A phenylalanine sits on a strand of the target, a DUF1579 domain-containing protein from Streptomyces, with a histidine, a tyrosine and an isoleucine nearby. Adjoining loops add acidic residues and a leucine to the site, which faces a 66-residue minibinder built around two helices.

Target sequence: MRSIATRAGVVAATAVLALTGLGAATASAATTADAPIAADATYASLAGEWQGSGTAGSNPVQPHFFFYGNGTLKMIPEDNAYLATGTWKQSGSSFTFHLEHPIYDSTGAVVSYIKADQTGTINGDTWTSTGTSGRYDTQGNLLETFTVTLKANRV

Starting binder: MDPLEQLLRLYNILRYLREQIKKAFRDQSVSDEEIRALIAEFRKYYDEYKRVWQEHFGDDFEPPFR

Predicted starting complex, target first:
């Protein structure tokens, strides 16, 4: 088995963090404002890259996740060509995330959408989660629901 | 070409594209449009891999990245 050694162009990693939108709120900056969203150094952050595995209904799945510091996420399933996008938040070791992706037919047309909600806990370089996913037709009607249970290792 | 050799070539392309997609996800300077183009290219070869498998080895399709 051989990898093709192809280089993407130069990559500049720029973290763009959405700070508070304090428009006319200069007076709030004069009060005892809460610290910015504190990344408590005692708790492992969900931010980063993770290789997941688990089940979606009765089907094995191996989703690969990127959780970004701005509270967004991207996921690609191991054995399919969908881009899932969503959001996440963390409080202590507990987190939730939501993601959505299309499902395509054999012609490449979108025939339904998956919307998933997960709740979990992180312990160092692993996390586990469980939640419910729904499949929706293109008119937004719920067609089915199923349970998704995951575990993940930090990459 | 031998179907197993064809599947091996397609697997190597899929593995390369998957690594490029992961790299693009790590590099937040890569646009969503560029990522979608990579995913579209991955899908093209994934569909070809599936067709070659099903044509020569039947309906017990095994995805390339289990």
């Amino acid at each position: 088995m051989r990898s093709i050694a192809t280089r993407a162009g130069v990559v500049a990693a720029t973290a763009v963090l959405a700070l508070t939108g304090l428009g006319a709120a200069t007076a709030s900056a004069a009060t005892t404002a809460d610290a910015p969203i504190a990344a408590d150094a005692t708790y492992a952050s969900l931010a980063g890259e993770w290789q997941g595995s688990g089940t979606a209904g009765s089907n094995p799945v191996q989703p690969h996740f990127f959780f970004y510091g701005n509270g967004t996420l991207k996921m690609i399933p191991e054995d399919n060509a969908y881009l899932a996008t969503g959001t996440w938040k963390q409080s202590g070791s507990s987190f939730t995330f939501h993601l959505e992706h299309p499902i395509y037919d054999s012609t490449g047309a979108v025939v339904s959408y998956i919307k998933a909600d997960q709740t979990g806990t992180i312990n160092g370089d692993t996390w586990t989660s469980t939640g419910t996913s729904g499949r929706y037709d293109t008119q937004g009607n719920l067609l089915e629901t199923f349970t998704v249970t995951l575990k993940a290792n930090r990459v | 070409m031998d179907p197993l050799e064809q599947l091996l070539r397609l697997y190597n392309i899929l593995r390369y594209l998957r690594e490029q997609i992961k790299k693009a996800f790590r590099d937040q300077s890569v646009s969503d449009e560029e990522i979608r183009a990579l995913i579209a290219e991955f899908r093209k070869y994934y569909d070809e891999y599936k067709r070659v498998w099903q044509e020569h080895f039947g309906d017990d399709f095994e995805p390339p990245f289990r």

Every structure and binding outcome here is computed by a predictive model, and none is measured. Each round makes its swaps in the binder and is compared with the baseline, the best design so far.

## Round 1

What is the effect of R18→K + K23→M + F42→L on binding?

Prediction: Negative. In the baseline, R18 on the first helix rests against target E78, F42 on the second helix meets target A81, and K23 has no lasting contact. The variant cannot be placed reliably on the target. Shortening two contacting side chains may be responsible, but no swap can be singled out.

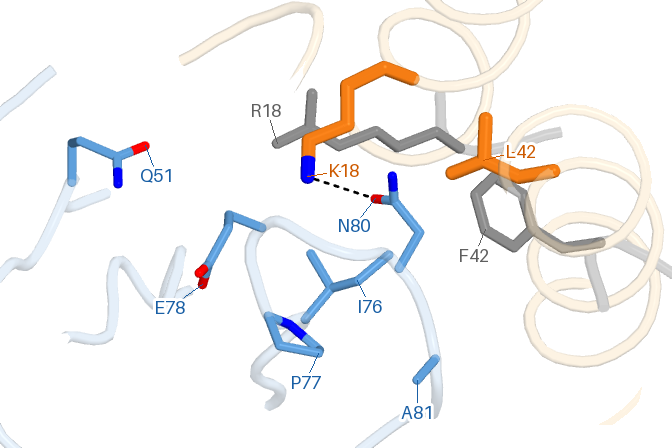
R18→K and F42→L near target E78, N80 and A81, with old side chains gray, new ones orange and target residues blue. Each close-up shows one of several predicted models, with close polar atoms joined by dashes; the discussion ignores those that don't recur across predictions.

## Round 2

Would you expect N12→L to help the binder engage the target?

Prediction: No, engagement seems unaffected. N12, on the first helix, only grazes target M1. The pose moves, and leucine finds no steady partner, so its hydrophobic surface apparently goes unused.

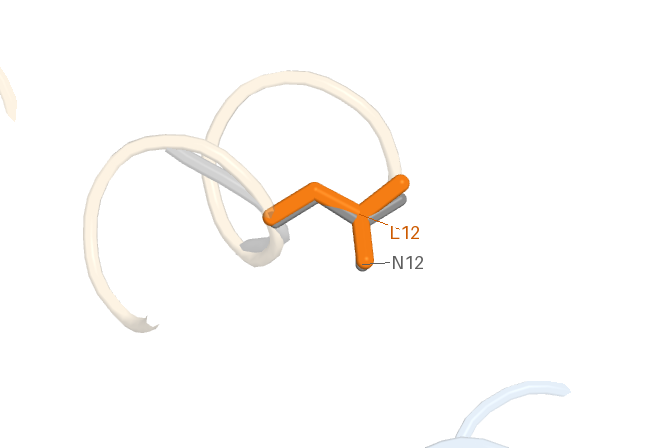
N12→L, with no target residue close enough to draw.

## Round 3

How does I35→L change affinity for the target?

Prediction: Probably lowers it. I35, on the second helix, lightly brushes target K74 and L83, and the leucine variant has no dependable pose. Such faint contacts hardly explain the loss, though moving the side chain's branch point could disturb local packing.

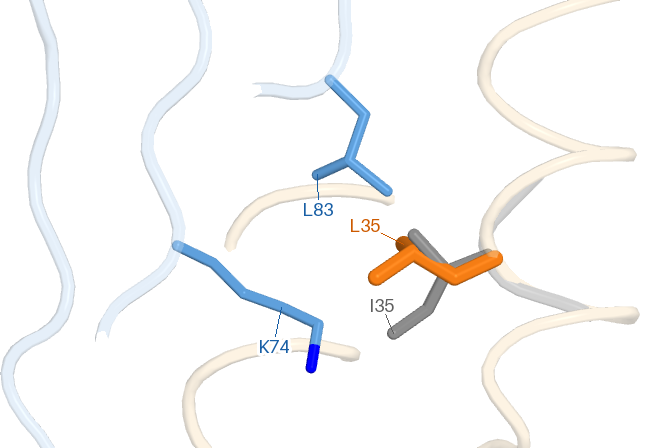
I35→L beside target K74 and L83.

## Round 4

Is Y11→V + K22→P + R66→K a gain, a loss or a wash?

Prediction: A loss. Y11 has no steady target contact, the terminal R66 skims target Q62, and K22 lies against target H64 and F66. After the swaps, the binder's placement is uncertain. Proline is the likeliest suspect, since it breaks backbone hydrogen bonding within the first helix, but it is not tested alone.

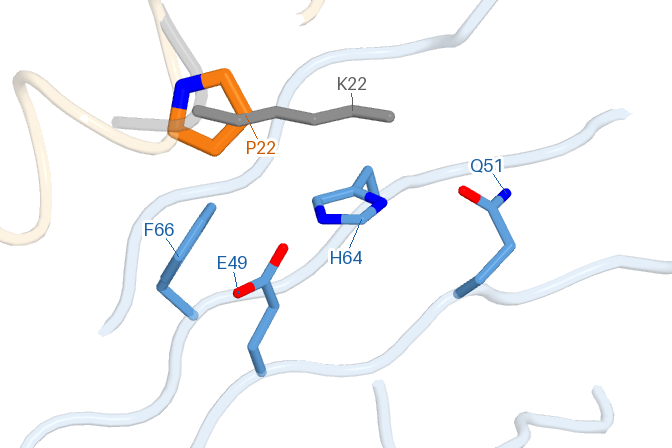
K22→P near target E49, H64 and F66.

## Round 5

Is the R43→F variant a stronger binder than the baseline, or a weaker one?

Prediction: A much weaker one. R43 reaches from the second helix to target A81 and Y104, and with phenylalanine no convincing complex emerges. A rigid ring may be a poor substitute for a flexible, charged side chain next to the target's acidic loop.

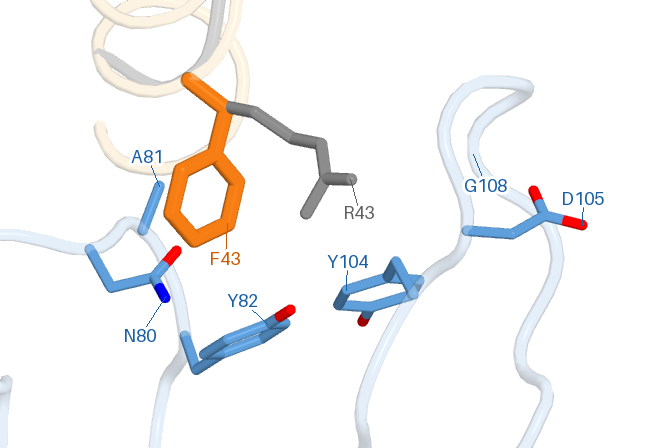
R43→F near target N80, A81 and Y104.

## Round 6

What is the call on K22→L: keep, cut or indifferent?

Prediction: Keep; binding improves. Lysine touches target H64 and F66, while leucine, in an adjusted pose, touches only H64. Leucine favors helices and may suit this aromatic patch because it brings no charge to bury.

Elsewhere, binder R18 gains a hydrogen bond to target N80, F25 reaches target M75, and D32 meets target L83. Binder F42 leaves target A81, and target D79 loses its backbone hydrogen bond with binder Y46 and its contact with binder P63. This variant becomes the baseline.

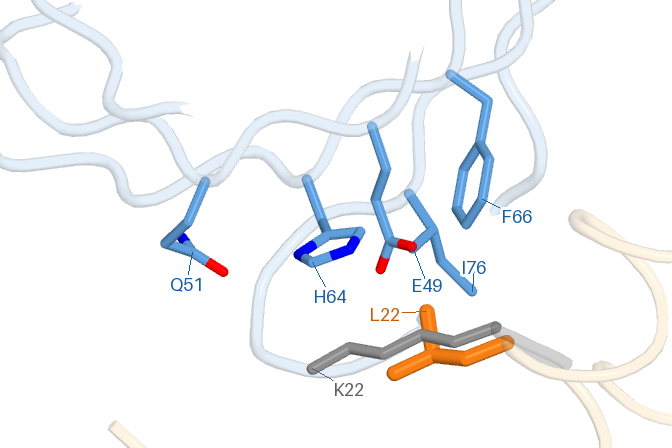
K22→L beside target H64, F66 and I76.

## Round 7

What does R66→Q do to binding?

Prediction: Neutral. The binder's last residue goes from skimming target Q62 to skimming both Q62 and E78 as the pose moves. Its positive charge seems to contribute little, and the baseline keeps arginine.

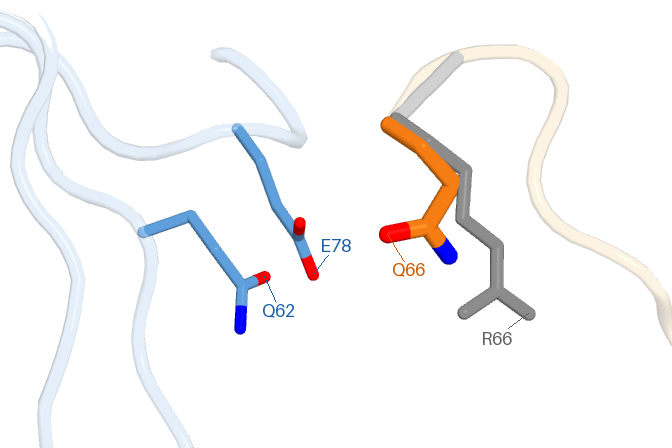
R66→Q near target Q62 and E78.

## Round 8

Should F25→Y + F42→M + Y46→W help the binder engage?

Prediction: No, it should hinder engagement. On the first helix, Y25 retains the old ring's contacts with target F66, K74, I76 and L83 and the hydrogen bond to target Y68's backbone, but loses target M75. On the second, M42 keeps target N80 but drops D79, and W46 also loses target D79.

In the altered pose, binder L22 gains target F66, while binder R26, I35 and I39 lose target F66, L83 and I76, respectively. The interface thins in several places, and the blame cannot be divided among the swaps.

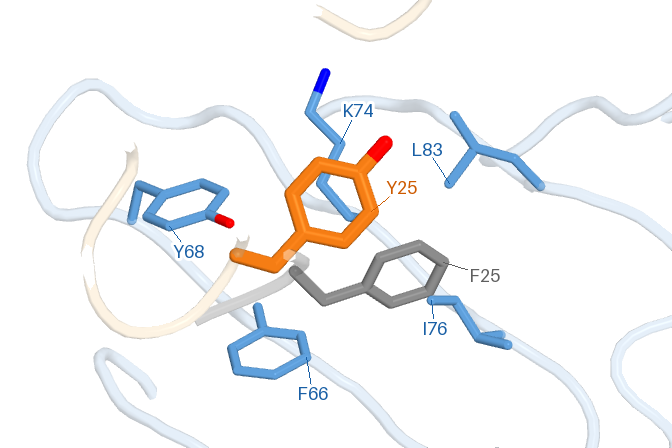
F25→Y among target F66, Y68, K74, I76 and L83.

## Round 9

What does R18→Q do to affinity?

Prediction: Probably raises it. Arginine hydrogen-bonds to target N80 and to the backbone of target P77 and E78. The shorter, neutral glutamine keeps only the N80 bond.

The benefit may come from how the binder resettles: R43 forms a salt bridge with target D79, I39 meets target N80, and L22 trades target H64 for F66, although F25 loses target M75. Q18 joins the baseline.

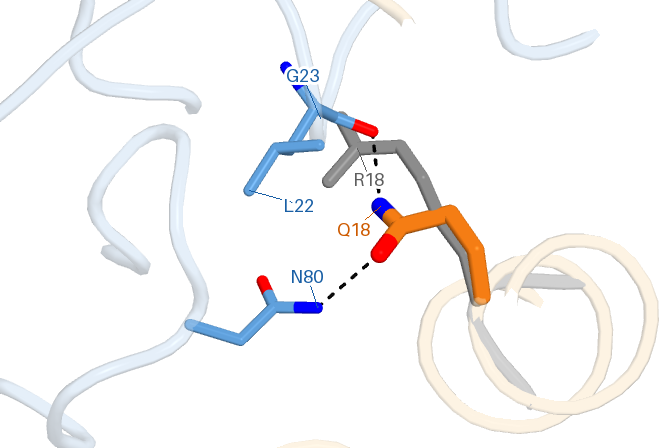
R18→Q with target L22, G23 and N80.

## Round 10

Does F25→Y alone come out as a gain, a loss or a wash?

Prediction: A loss. Despite a change in pose, tyrosine touches the same target residues, F66, K74, I76 and L83, and keeps the backbone hydrogen bond to target Y68. The contacts do not explain the result. The added hydroxyl may be awkward to accommodate in this largely hydrophobic spot.

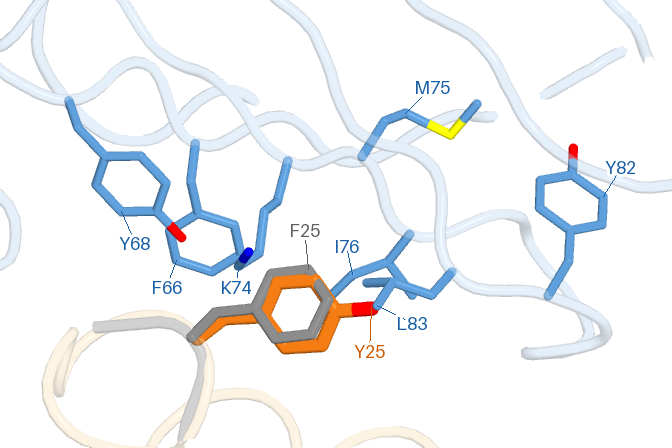
F25→Y surrounded by target F66, Y68, K74, I76 and L83.

## Round 11

Which describes the R36→N variant, a stronger binder or a weaker one?

Prediction: A weaker one. Both side chains lean from the second helix onto target L83, but asparagine is shorter and less favorable in a helix, which may be why the pose changes. Binder I39 and R43 lose target N80, and Y46 loses target D79. New contacts from binder F25 to target M75 and from I39 to target Y82 apparently do not compensate.

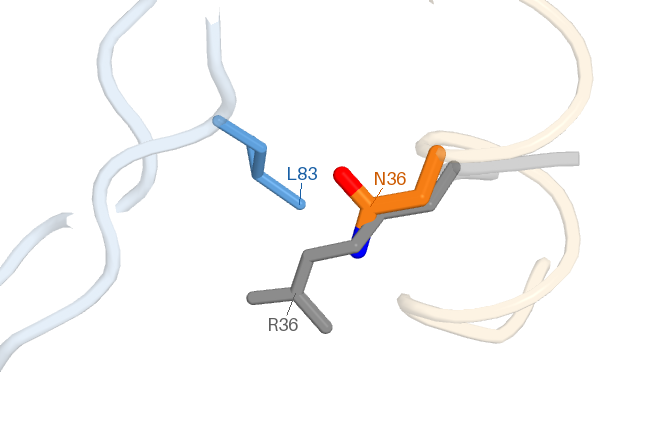
R36→N beside target L83.

## Round 12

Keep, cut or indifferent on R51→E?

Prediction: Indifferent; binding is flat. Neither side chain at this second-helix position holds any target residue, which probably explains why reversing the charge matters so little, even with some movement in the pose. R51 stays.

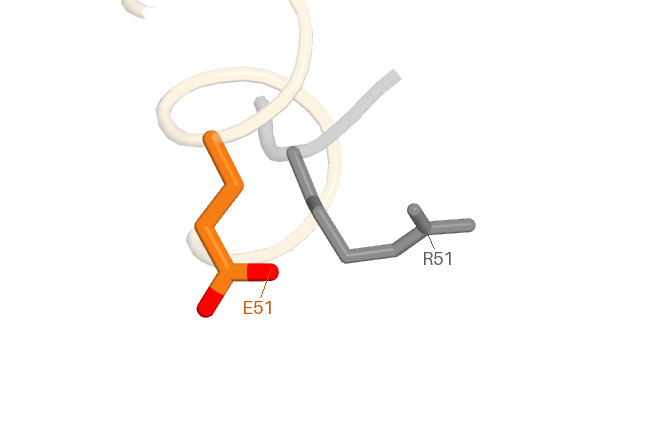
R51→E, with no target residue near enough to show.

## Round 13

What effect does Q28→G have on binding?

Prediction: Strongly negative. Q28, in the loop between the helices, rests on target Y68, which glycine scarcely reaches. The binder moves, and R43 loses both its salt bridge with target D79 and its contact with target N80. In this baseline, removing the side chain and loosening the loop may unsettle the second helix.

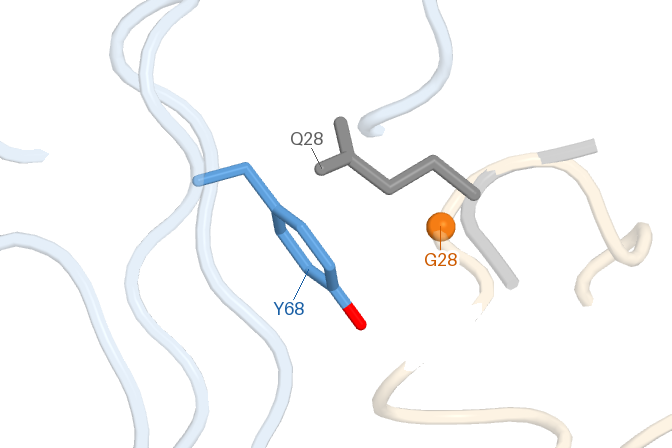
Q28→G next to target Y68.

## Round 14

Would you expect R66→M to improve engagement?

Prediction: No, it should hinder it. Arginine only brushes target L19 and Q62, whereas methionine sits firmly against Q62. In the new pose, however, binder I39 and R43 lose target N80, and R43's bridge to target D79 breaks. The firmer tail contact may come at the second helix's expense.

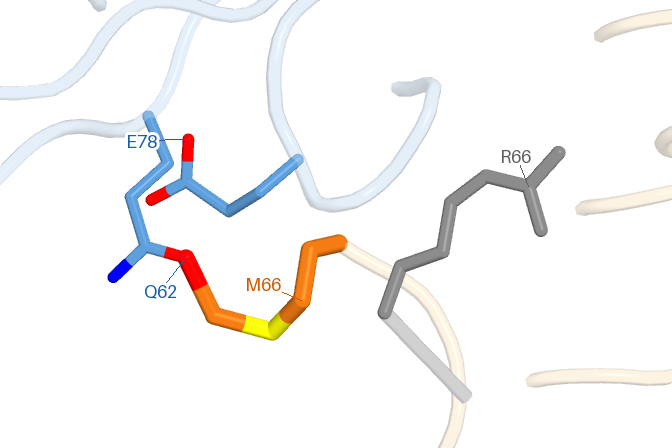
R66→M near target Q62 and E78.

## Round 15

How does R15→S + F25→A + Q28→G change affinity?

Prediction: Probably raises it. Position 15, on the first helix, has no steady contact before or after. A25 gives up the ring's contacts with target K74, I76 and L83, but keeps target F66 and the hydrogen bond to target Y68's backbone. G28 again only grazes Y68.

As the pose changes, binder I21 gains target I76 and N80, and L22 regains target H64. Binder Q18 and I39 lose target N80, and R43 loses its bridge to target D79. Removing the bulky ring may let the first helix seat differently, in a way that no longer needs Q28. No swap earns the credit alone, and all three enter the baseline.

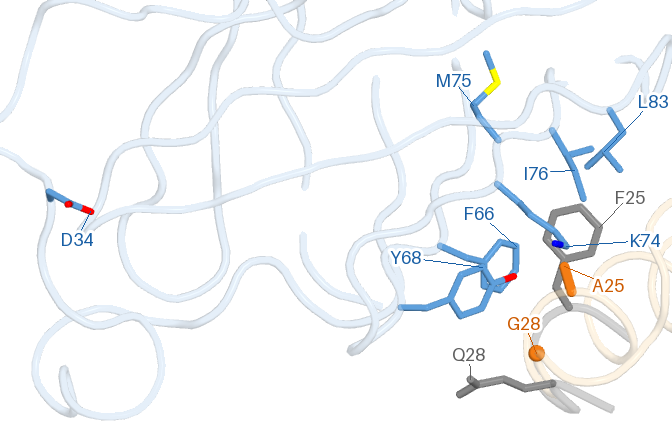
F25→A and Q28→G near target F66, Y68, K74, I76 and L83.

## Round 16

Is Q54→I a gain, a loss or a wash?

Prediction: A wash. The pose moves, but neither residue at this spot late in the second helix makes steady contact with the target. Isoleucine seems to have nothing there to grip, and Q54 stays.

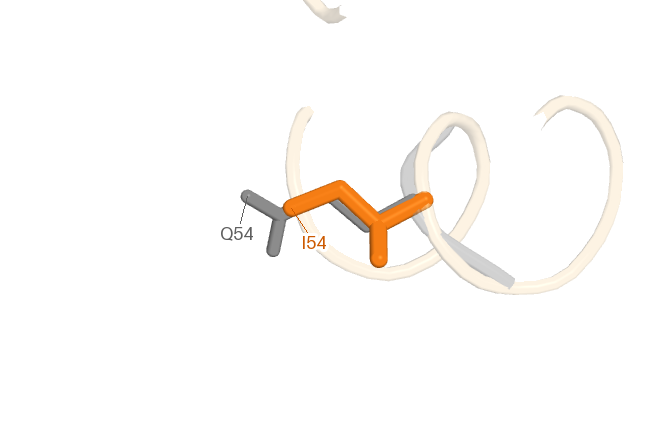
Q54→I, with no target residue within drawing range.

## What does this target want from a binder?

The best design comes from round 15 and carries R15→S + R18→Q + K22→L + F25→A + Q28→G. It is predicted to bind far better than the starting binder, with a confidently modelled interface.

Final binder: MDPLEQLLRLYNILSYLQEQILKAARDGSVSDEEIRALIAEFRKYYDEYKRVWQEHFGDDFEPPFR

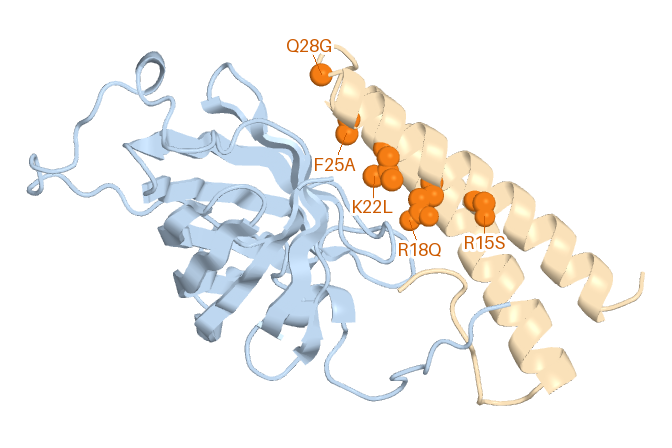
The final complex, with the target pale blue, the binder pale orange and side chains that differ from the start as orange spheres.

On the first helix, the predictions favor compact hydrophobic residues facing the target's strands. Binder I21 covers target I76 and N80, L22 covers target H64 and F66, and A25 touches target F66 while hydrogen-bonding to target Y68's backbone. Alanine there is supported only together with S15 and G28. At binder position 18, glutamine is preferred to arginine, although it has no steady contact in the final complex.

Complementary charges flank this patch, with binder R26 bridging to target E49 and binder D32 to target K74, though neither is tested by a swap. On the second helix, D32, I35, R36 and I39 gather around target L83, with I39 also on target Y82, and F42 meets target N80. Binder R43 hydrogen-bonds to target D79's backbone. The tested positions there favor isoleucine at 35 and long, flexible arginines at 36 and 43.

The predictions argue against tyrosine at binder position 25, leucine at 35, asparagine at 36, phenylalanine at 43, methionine at 66 and, less certainly, proline at 22. Glycine at 28 is strongly disfavored as a lone swap with F25 still present. The swaps tried at 12, 51 and 54, which lack firm target contacts, make little predicted difference.